# Side-chain substitutions in a minibinder against a bacterial HPt domain

A binder for this site on a bacterial HPt domain-containing protein must cover hydrophobic side chains that lie among acidic and polar ones on a largely helical surface. Burying the former is generally favorable, whereas the latter need new partners when they lose contact with water.

Target sequence: MQIQNLADNLGLDVEDFNEVFEIYRETTSSDLEELKRALDQGDAEKVHQKAHSIKGASGNLGLNELFELAKEIDDSARVNSLNGLESLVQAFYEKYERLVEEFGKGS

Starting minibinder sequence: MKEKIEEIIKILEELLEKYGDNGVLRIMIFILRKIIEDGKVTKEQKEALLRMIENEVAEAEKYPGEDEAWLLAKLRAGKRILEKLFEAL

Co-folded model of the target and the binder:
């Protein structure tokens, strides 16, 4: 995933996009913690709320793989279906952490 | 253009203060401040800002409640200002 293309889509240079990505990282990390906690508690409404927030932020930055995973979690939680979501959350986390590492190195 | 953008930023900051951290709102504020610094808005920035505010309005409409009414009114005010600003450009 090329950071220059993501920055261009927001009308930002790469330096400014790095600031936007840091905002995304801070809030998405918090939302993921809350989402996992809600999933453990069986709280589908909270899972939905946090997945929706992550979906919106991921989509706004053009992070399409993360957007699709968050959308799948959100759609399931919206209809009170929490089965199997732990594997989707894990898949999101793994892709998310790889992206954070990649952008943190400035590559 | 600057005064209208500062109005929108103030609305978004009030929302953050009252409802806590929201990454989309913080990203919108960042882009709006970039526009002030540059003295111009690109098509991509306009499209991103309009998409972001519309999504926030739609989210607030799904969760009716007393606190959500104030939230929705503020988001709609910000949206109207943003739309009027871009109408003039």
């Amino acid at each position: 995933m090329q950071i220059q293309n993501l920055a261009d889509n927001l009308g930002l240079d790469v330096e400014d996009f790095n600031e936007v990505f840091e905002i995304y990282r801070e809030t998405t990390s918090s939302d993921l913690e809350e989402l996992k906690r809600a999933l453990d508690q069986g709280d589908a409404e909270k899972v939905h709320q946090k997945a929706h927030s992550i979906k919106g932020a991921s989509g706004n930055l053009g992070l399409n793989e993360l957007f699709e995973l968050a959308k799948e979690i959100d759609d399931s939680a919206r209809v009170n279906s929490l089965n199997g979501l732990e594997s989707l959350v894990q898949a999101f986390y793994e892709k998310y952490e790889r992206l954070v590492e990649e952008f943190g190195k400035g590559s | 253009m600057k005064e209208k953008i500062e109005e929108i930023i103030k609305i978004l900051e009030e929302l953050l203060e009252k409802y806590g951290d929201n990454g989309v709102l913080r990203i919108m504020i960042f882009i709006l401040r970039k526009i002030i610094e540059d003295g111009k808005v690109t098509k991509e920035q306009k499209e991103a800002l309009l998409r972001m505010i519309e999504n926030e309005v739609a989210e607030a409409e799904k969760y009716p409640g007393e606190d959500e009414a104030w939230l929705l009114a503020k988001l709609r005010a910000g949206k109207r200002i943003l739309e009027k600003l871009f109408e003039a450009l």

All structures and effects on binding described here come from computation, not from experiment. Each trial modifies the incumbent, the best design up to that point, and is compared with it.

## Polar contacts and the hydrophobic patch

Trial 1 combines p.Lys34Ser and p.Glu59Asn, and if tested it is predicted to fall behind the starting design. On binder helix 2, Ser34 scarcely reaches target Asp16, with which lysine forms a salt bridge. On helix 3, Asn59 still rests against target His52 but lacks the glutamate's hydrogen bond. Either loss may matter, and new packing of binder Tyr63 against target His52 does not compensate.

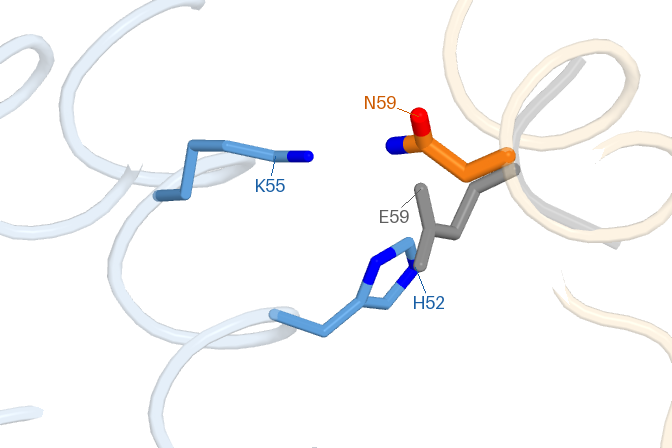
The p.Glu59Asn site near target His52 and Lys55, with the old binder overlaid on the new pose (old side chain gray, new orange, target residues blue). These views use one predicted model apiece and draw its polar contacts as dashes; the description keeps to bonds found in a majority of the models.

Trial 2 introduces p.Ile27Phe and p.Thr42Ser, and predicted recognition of the target improves. Binder Ile27, on helix 2, contacts target Val20 and Ile23; phenylalanine keeps these and extends to target Tyr24, Ala57 and Leu61. Binder loop residue 42 only grazes target Gly11 in either form, so fuller coverage of the hydrophobic patch by the ring is the likelier cause. Both substitutions are carried forward.

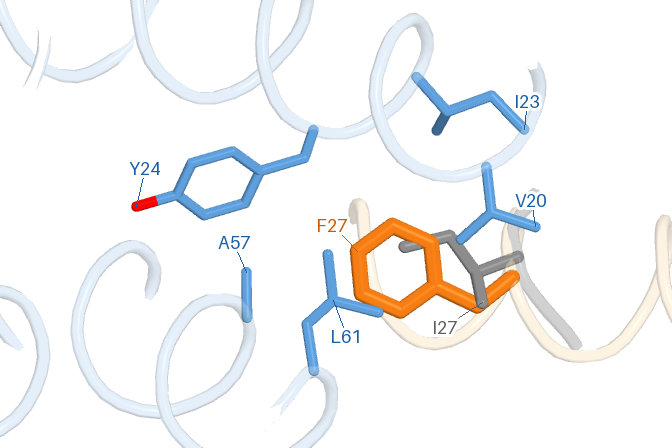
The p.Ile27Phe site with target Val20, Ile23, Tyr24, Ala57 and Leu61.

For trial 3, p.Val24Phe with p.Arg26Val, binding is expected to be much weaker than the incumbent's. Binder Phe24 retains target Asn60 but loses Ala57, while binder Val26 keeps target Ile23 but cannot form arginine's salt bridge to Glu26. Binder Asn55 also loses its hydrogen bond to target Asn60, although binder Glu59 gains a salt bridge to target Lys55. These distant changes suggest a shifted pose.

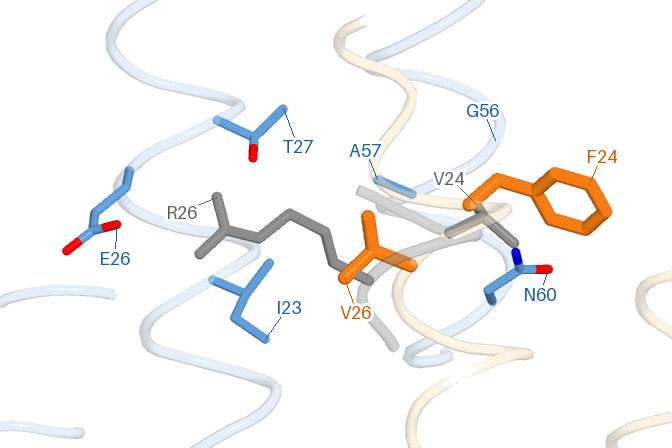
The p.Val24Phe and p.Arg26Val sites with target Ile23, Glu26, Ala57 and Asn60.

Trial 4 carries p.Gly23Met and p.Phe27Leu and, computationally, binds less favorably than the incumbent. Binder Met23 takes over the patch that Phe27 occupied, leaving Leu27 against target Leu10 and Val20. The hydrogen bond from binder Asn55 to target Asn60 disappears. A flexible chain touching the same residues may be a poor replacement for a rigid ring.

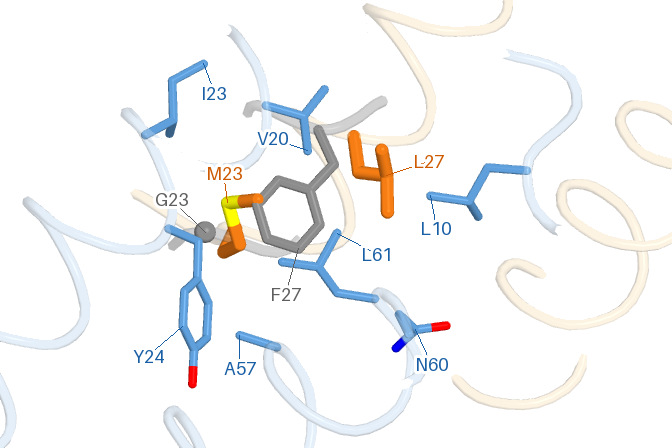
The p.Gly23Met and p.Phe27Leu sites with target Leu10, Val20, Ile23, Tyr24, Ala57 and Leu61.

## Target His52 and the acidic border

In trial 5, p.Asp21Ile and p.Glu59Thr together make predicted binding much weaker. The short binder Thr59 gives up the hydrogen bond and most of its contact with target His52. Binder loop residue 21 stays marginal to target Thr27, but exchanging its charge for a hydrophobic group could carry a cost that the contacts do not show.

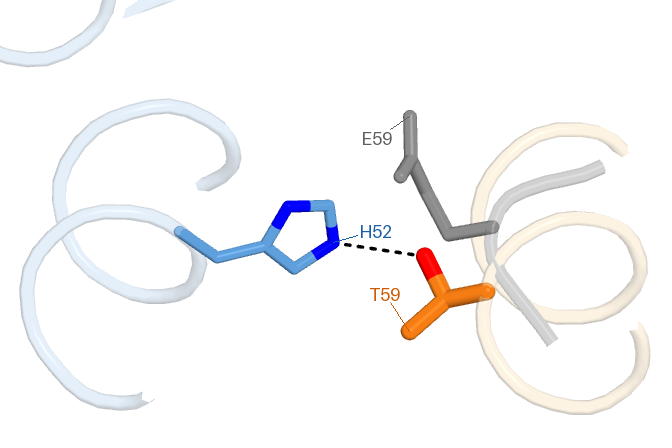
The p.Glu59Thr site with target His52.

Trial 6, p.Phe30Trp with p.Tyr63Gly, shows a large decline in computed affinity. Glycine removes the packing of binder loop residue Tyr63 against target His52 and Arg78, along with its hydrogen bond to Arg78. Binder Trp30 donates a hydrogen bond to target Glu19 and reaches target Ile23, while binder Phe27 loses target Ile23, Tyr24 and Ala57. Both crowding by the indole and release of the loop are plausible causes.

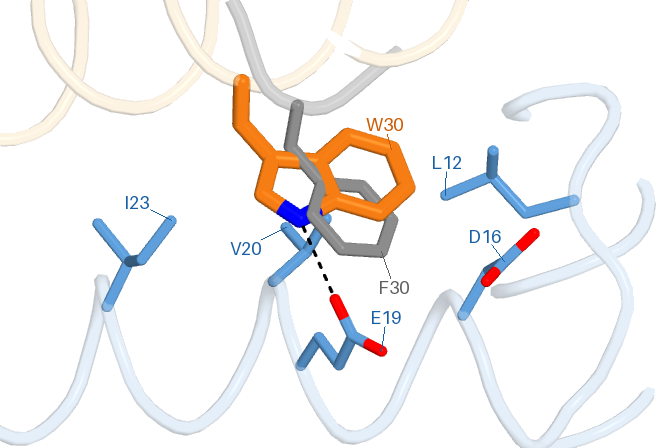
The p.Phe30Trp site with target Leu12, Asp16, Glu19, Val20 and Ile23.

Trial 7 pairs p.Arg26Lys with p.Phe27Leu and, if tested, is expected to come out far behind the incumbent. Binder Lys26 preserves the positive charge and contact with target Ile23, yet misses target Glu26, perhaps for want of arginine's reach. Binder Leu27 holds only target Val20, and binder Asn55 loses its bond to target Asn60. Even conservative exchanges can thus strip away contacts.

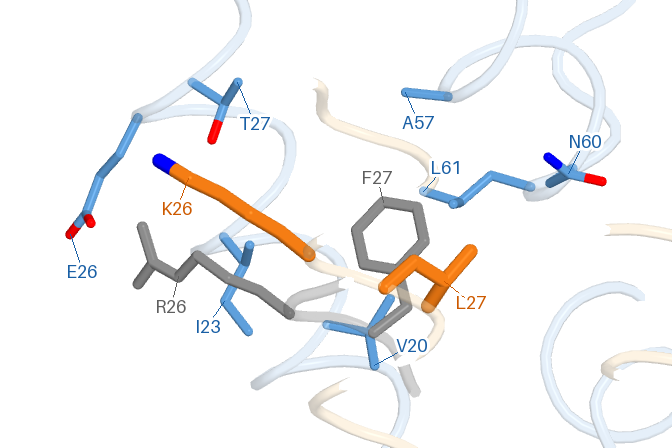
The p.Arg26Lys and p.Phe27Leu sites with target Val20, Ile23, Glu26, Ala57 and Leu61.

With p.Arg26Thr and p.Phe30Trp in trial 8, modelled recognition is far poorer than the incumbent's. The complex has no reliable geometry, so new contacts cannot be assigned. Threonine cannot replace the salt bridge to target Glu26, and tryptophan may be too bulky where binder Phe30 lies across target Leu12, Asp16, Glu19 and Val20.

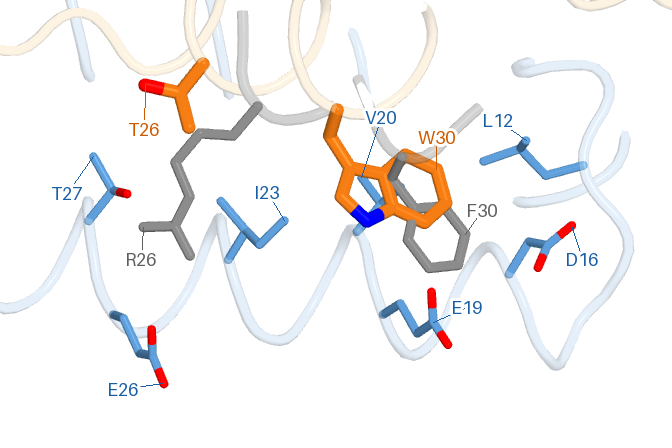
The p.Arg26Thr and p.Phe30Trp sites with target Leu12, Asp16, Glu19, Val20, Ile23 and Glu26.

## The patch and its polar neighbors

For trial 9, p.Phe27Ile with p.Met52Phe, we expect weaker binding. Binder Ile27 withdraws to target Val20 and Ile23. On helix 3, Phe52 lies against target Asn60 as methionine does, and binder Arg51 gains a hydrogen bond to that residue's backbone. The reduced coverage of the patch probably outweighs this addition.

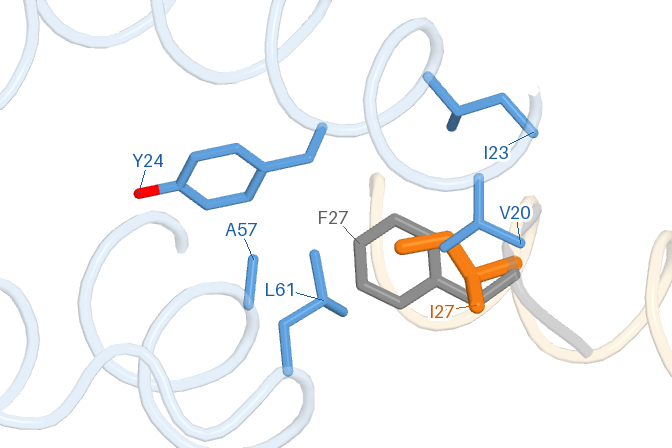
The p.Phe27Ile site with target Val20, Ile23, Tyr24, Ala57 and Leu61.

Trial 10 carries p.Lys34His and p.Glu59Thr and is computed to bind less favorably than the incumbent. Binder His34 replaces the salt bridge to target Asp16 with a hydrogen bond and meets target Leu12, which binder Phe30 relinquishes. Here binder Thr59 keeps both packing and hydrogen bonding with target His52. This points toward the lost charge pair, although neither substitution is isolated.

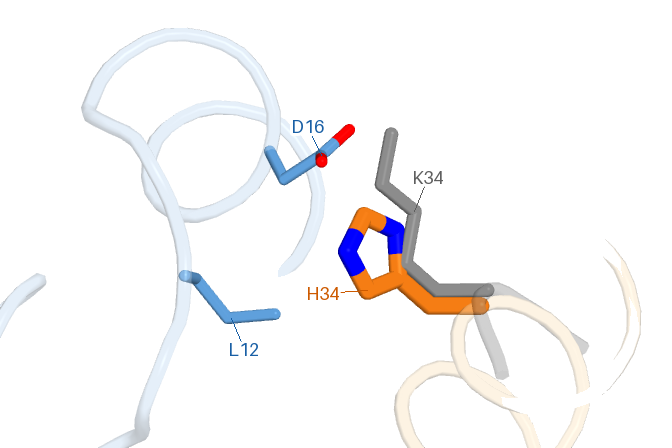
The p.Lys34His site with target Leu12 and Asp16.

In trial 11, p.Gly23Thr and p.Lys62Tyr make no appreciable difference to predicted binding. Binder Thr23 forms a hydrogen bond to target Thr27 and sits against Thr27 and Ala57, where glycine offers little contact. Binder Tyr62 settles against target Arg78, which lysine only brushes. The cost of desolvating polar groups may offset these contacts, and neither substitution is kept.

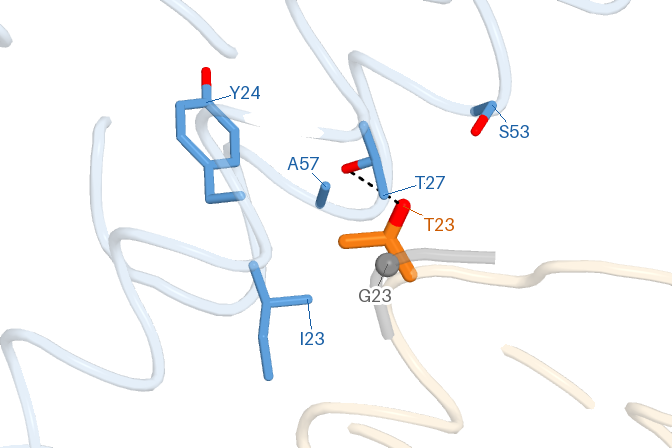
The p.Gly23Thr site with target Ile23, Tyr24, Thr27, Ser53 and Ala57.

## The target's Gly11 loop and the binder scaffold

Trial 12, p.Ser42Gln with p.Glu44Tyr, gives a steep decline in predicted affinity. In the incumbent, binder Ser42 skirts target Gly11, and binder Glu44 lies loosely beside target Asp8 through Gly11. The variant cannot be placed on the target with confidence. Larger side chains may fit poorly at this edge, but such light original contacts do not explain the size of the effect.

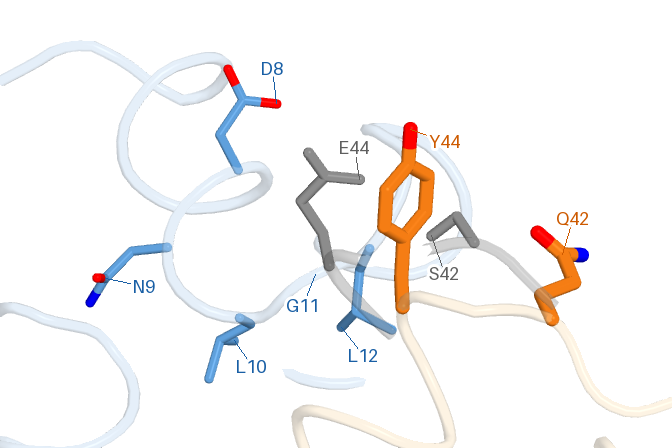
The p.Ser42Gln and p.Glu44Tyr sites with target Asp8 through Leu12.

Trial 13 introduces p.Lys10Glu and p.Leu72Gly, and if tested it is expected to come out about level with the incumbent. These positions, on binder helices 1 and 4, make no persistent target contact before or after, which is consistent with the outcome. Neither substitution is adopted.

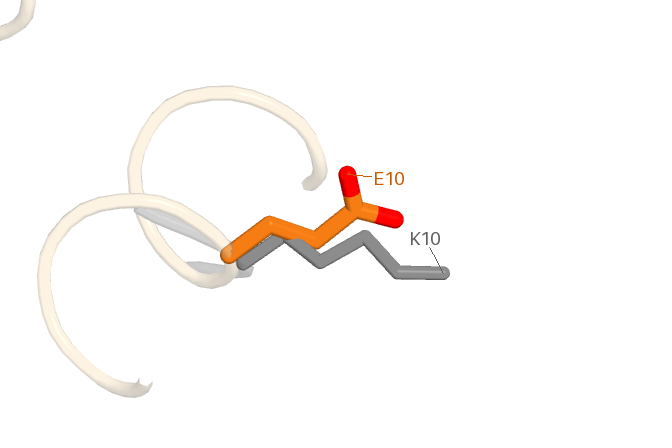
The p.Lys10Glu site, with no target residue near enough to draw.

## Binder helix 2 and its surroundings

With p.Val24Gln and p.Phe30Arg in trial 14, predicted recognition is far poorer than the incumbent's. No dependable binding arrangement emerges. In the incumbent, binder Val24 rests on target Ala57 and Asn60, and binder Phe30 covers target Leu12 and Val20 beside Asp16 and Glu19. Polar replacements presumably sacrifice hydrophobic burial, even though arginine complements the nearby acids in charge.

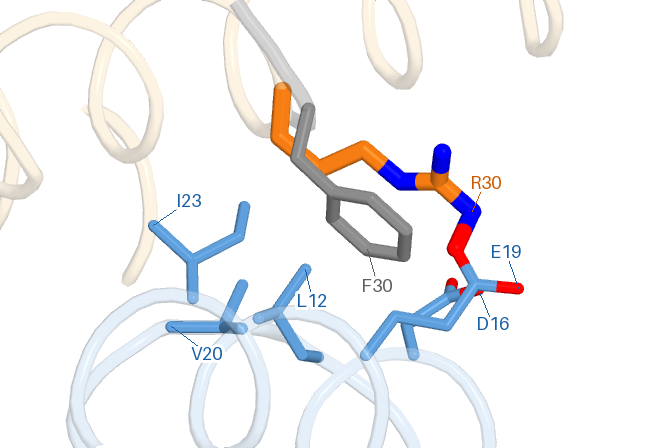
The p.Phe30Arg site with target Leu12, Asp16, Glu19, Val20 and Ile23.

For trial 15, p.Arg26Tyr with p.Glu44Gln, binding is expected to be weaker. Binder Tyr26 maintains contact with target Ile23 but forfeits the salt bridge to target Glu26. Binder Gln44 remains as peripheral to target Asp8 through Gly11 as glutamate is, making the missing charge pair the more evident explanation.

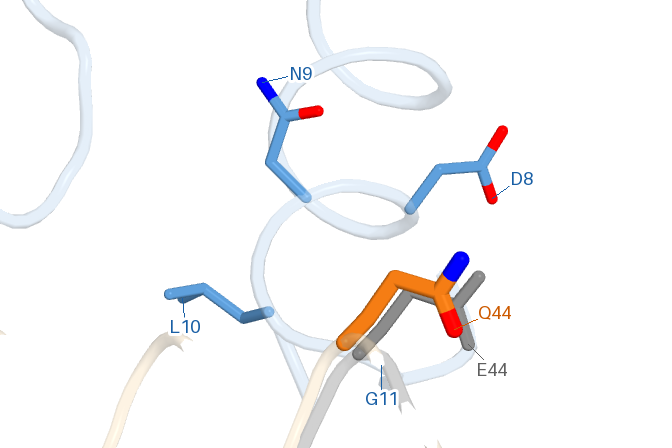
The p.Glu44Gln site with target Asp8, Asn9, Leu10 and Gly11.

Trial 16 carries p.Val24Ala and p.Arg51Glu and, computationally, binds far less favorably. Binder Ala24 trades packing against target Ala57 and Asn60 for contact with Gly56 and a backbone hydrogen bond to Asn60. Binder Glu51 lacks arginine's glancing contacts with target Asn9, Leu10 and Asn60. Binder Phe27 now touches target Asn60 and binder Glu59 pairs with target Lys55, but binder Asn55 loses its hydrogen bond. The binder appears to reseat, possibly through lost bulk, the charge reversal or both.

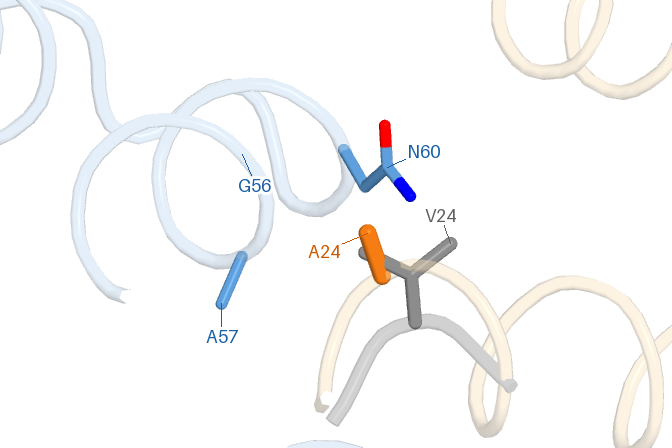
The p.Val24Ala site with target Gly56, Ala57 and Asn60.

In trial 17, p.Phe27Ile and p.Leu72Gly make modelled binding weaker. Binder Ile27 fails to reach target Tyr24, Ala57 and Leu61, and binder Phe30 loses target Leu12. Binder residue 72 stays out of the interface, and its substitution is tolerated in trial 13, so loss of the ring is the probable cause.

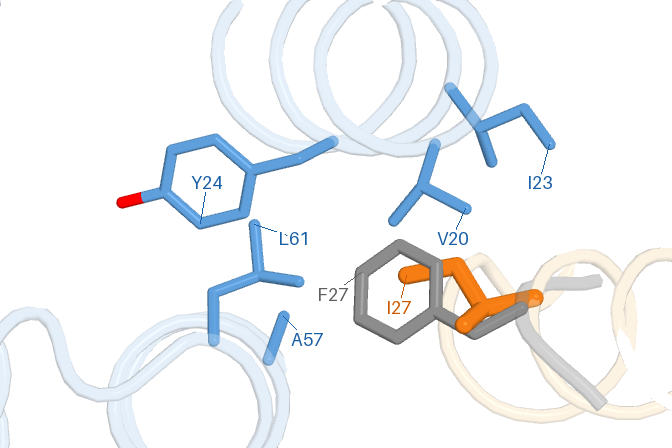
The p.Phe27Ile site beside target Val20, Ile23, Tyr24, Ala57 and Leu61.

Trial 18, p.Gly23Ala with p.Trp70Phe, improves predicted affinity over the incumbent. Binder Gly23 only skims target Ile23 and Thr27, whereas alanine sets a methyl group against Thr27. Alanine also generally favors helices and, unlike threonine, has no hydroxyl to desolvate. Binder residue 70, on helix 4, has no lasting target contact in either form, though an indirect contribution cannot be excluded. Both substitutions are carried forward.

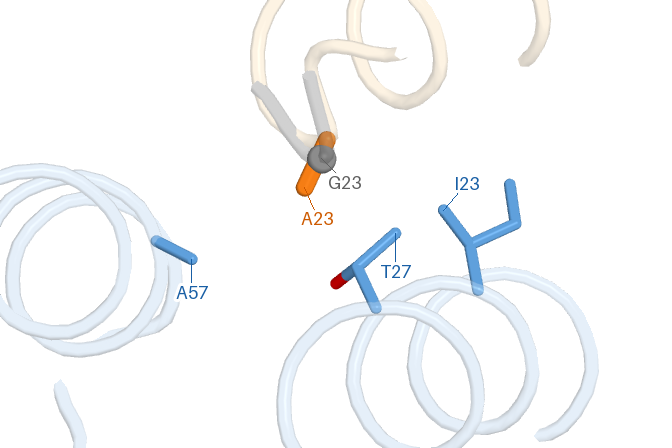
The p.Gly23Ala site with target Ile23, Thr27 and Ala57.

Trial 19 combines p.Ile5Val and p.Phe27Ile, and if tested it is predicted to trail the new incumbent. Binder residue 5, on helix 1, makes no stable target contact either way. Binder Ile27 reaches target Val20, Ile23 and Leu61 but misses Tyr24 and Ala57, and binder Tyr63 loses target His48. Incomplete coverage of the patch again fits the result.

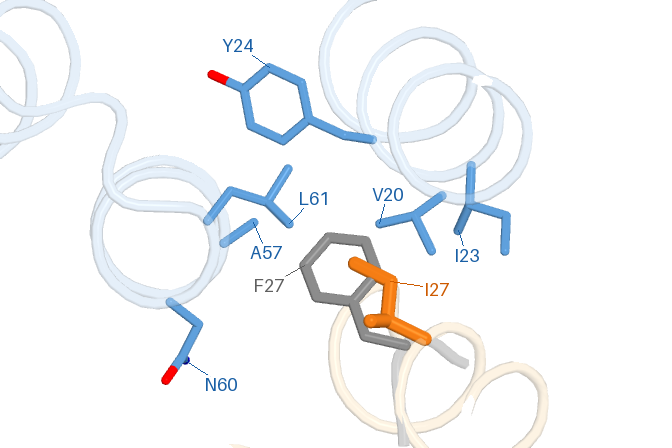
The p.Phe27Ile site with target Val20, Ile23, Tyr24, Ala57, Asn60 and Leu61.

## The interface as a whole

The best design is that of trial 18, which carries p.Gly23Ala, p.Ile27Phe, p.Thr42Ser and p.Trp70Phe. It is predicted to bind far better than the starting design, and its interface is modelled with confidence.

Final minibinder sequence: MKEKIEEIIKILEELLEKYGDNAVLRFMIFILRKIIEDGKVSKEQKEALLRMIENEVAEAEKYPGEDEAFLLAKLRAGKRILEKLFEAL

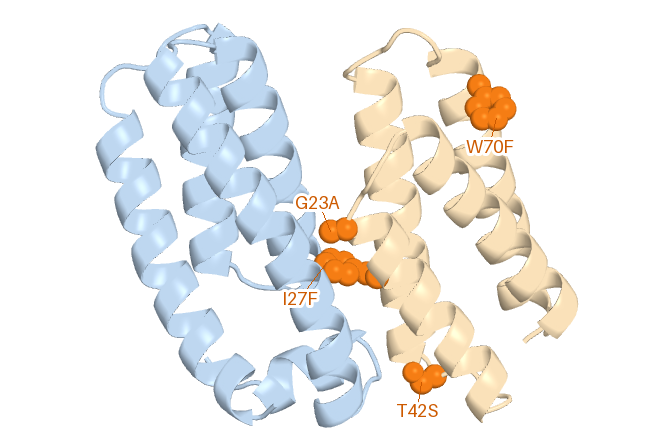
The final complex, with the target pale blue, the binder pale orange and side chains that differ from the start as orange spheres.

The predictions favor a hydrophobic center on binder helix 2, flanked by positive charges. The best-supported feature is Phe27, whose ring spans target Val20, Ile23, Tyr24, Ala57 and Leu61. Around it, the favored binder residues are a small Ala23 against target Thr27, a compact Val24 against target Asn60, and Phe30 over target Leu12 and Val20. Binder Arg26 and Lys34 supply salt bridges to target Glu26 and Asp16, respectively.

Along helix 3 and the following loop, the favored design mainly offers hydrogen bonds: binder Gln45 to the backbone of target Gly11, Asn55 to target Asn60, Glu59 to target His52, and Tyr63 to target Arg78. Binder Ala48 and Met52 add packing against target Leu10 and Asn60.

The predictions disfavor aliphatic replacements for binder Phe27, loss of either salt bridge, and tryptophan or arginine at position 30. Variants that replace Val24, shorten Glu59 or Tyr63, reverse the charge of Arg51, or enlarge binder residues 42 and 44 also fare poorly. Because every trial changes two residues, these preferences are firmest where they recur with different partner substitutions.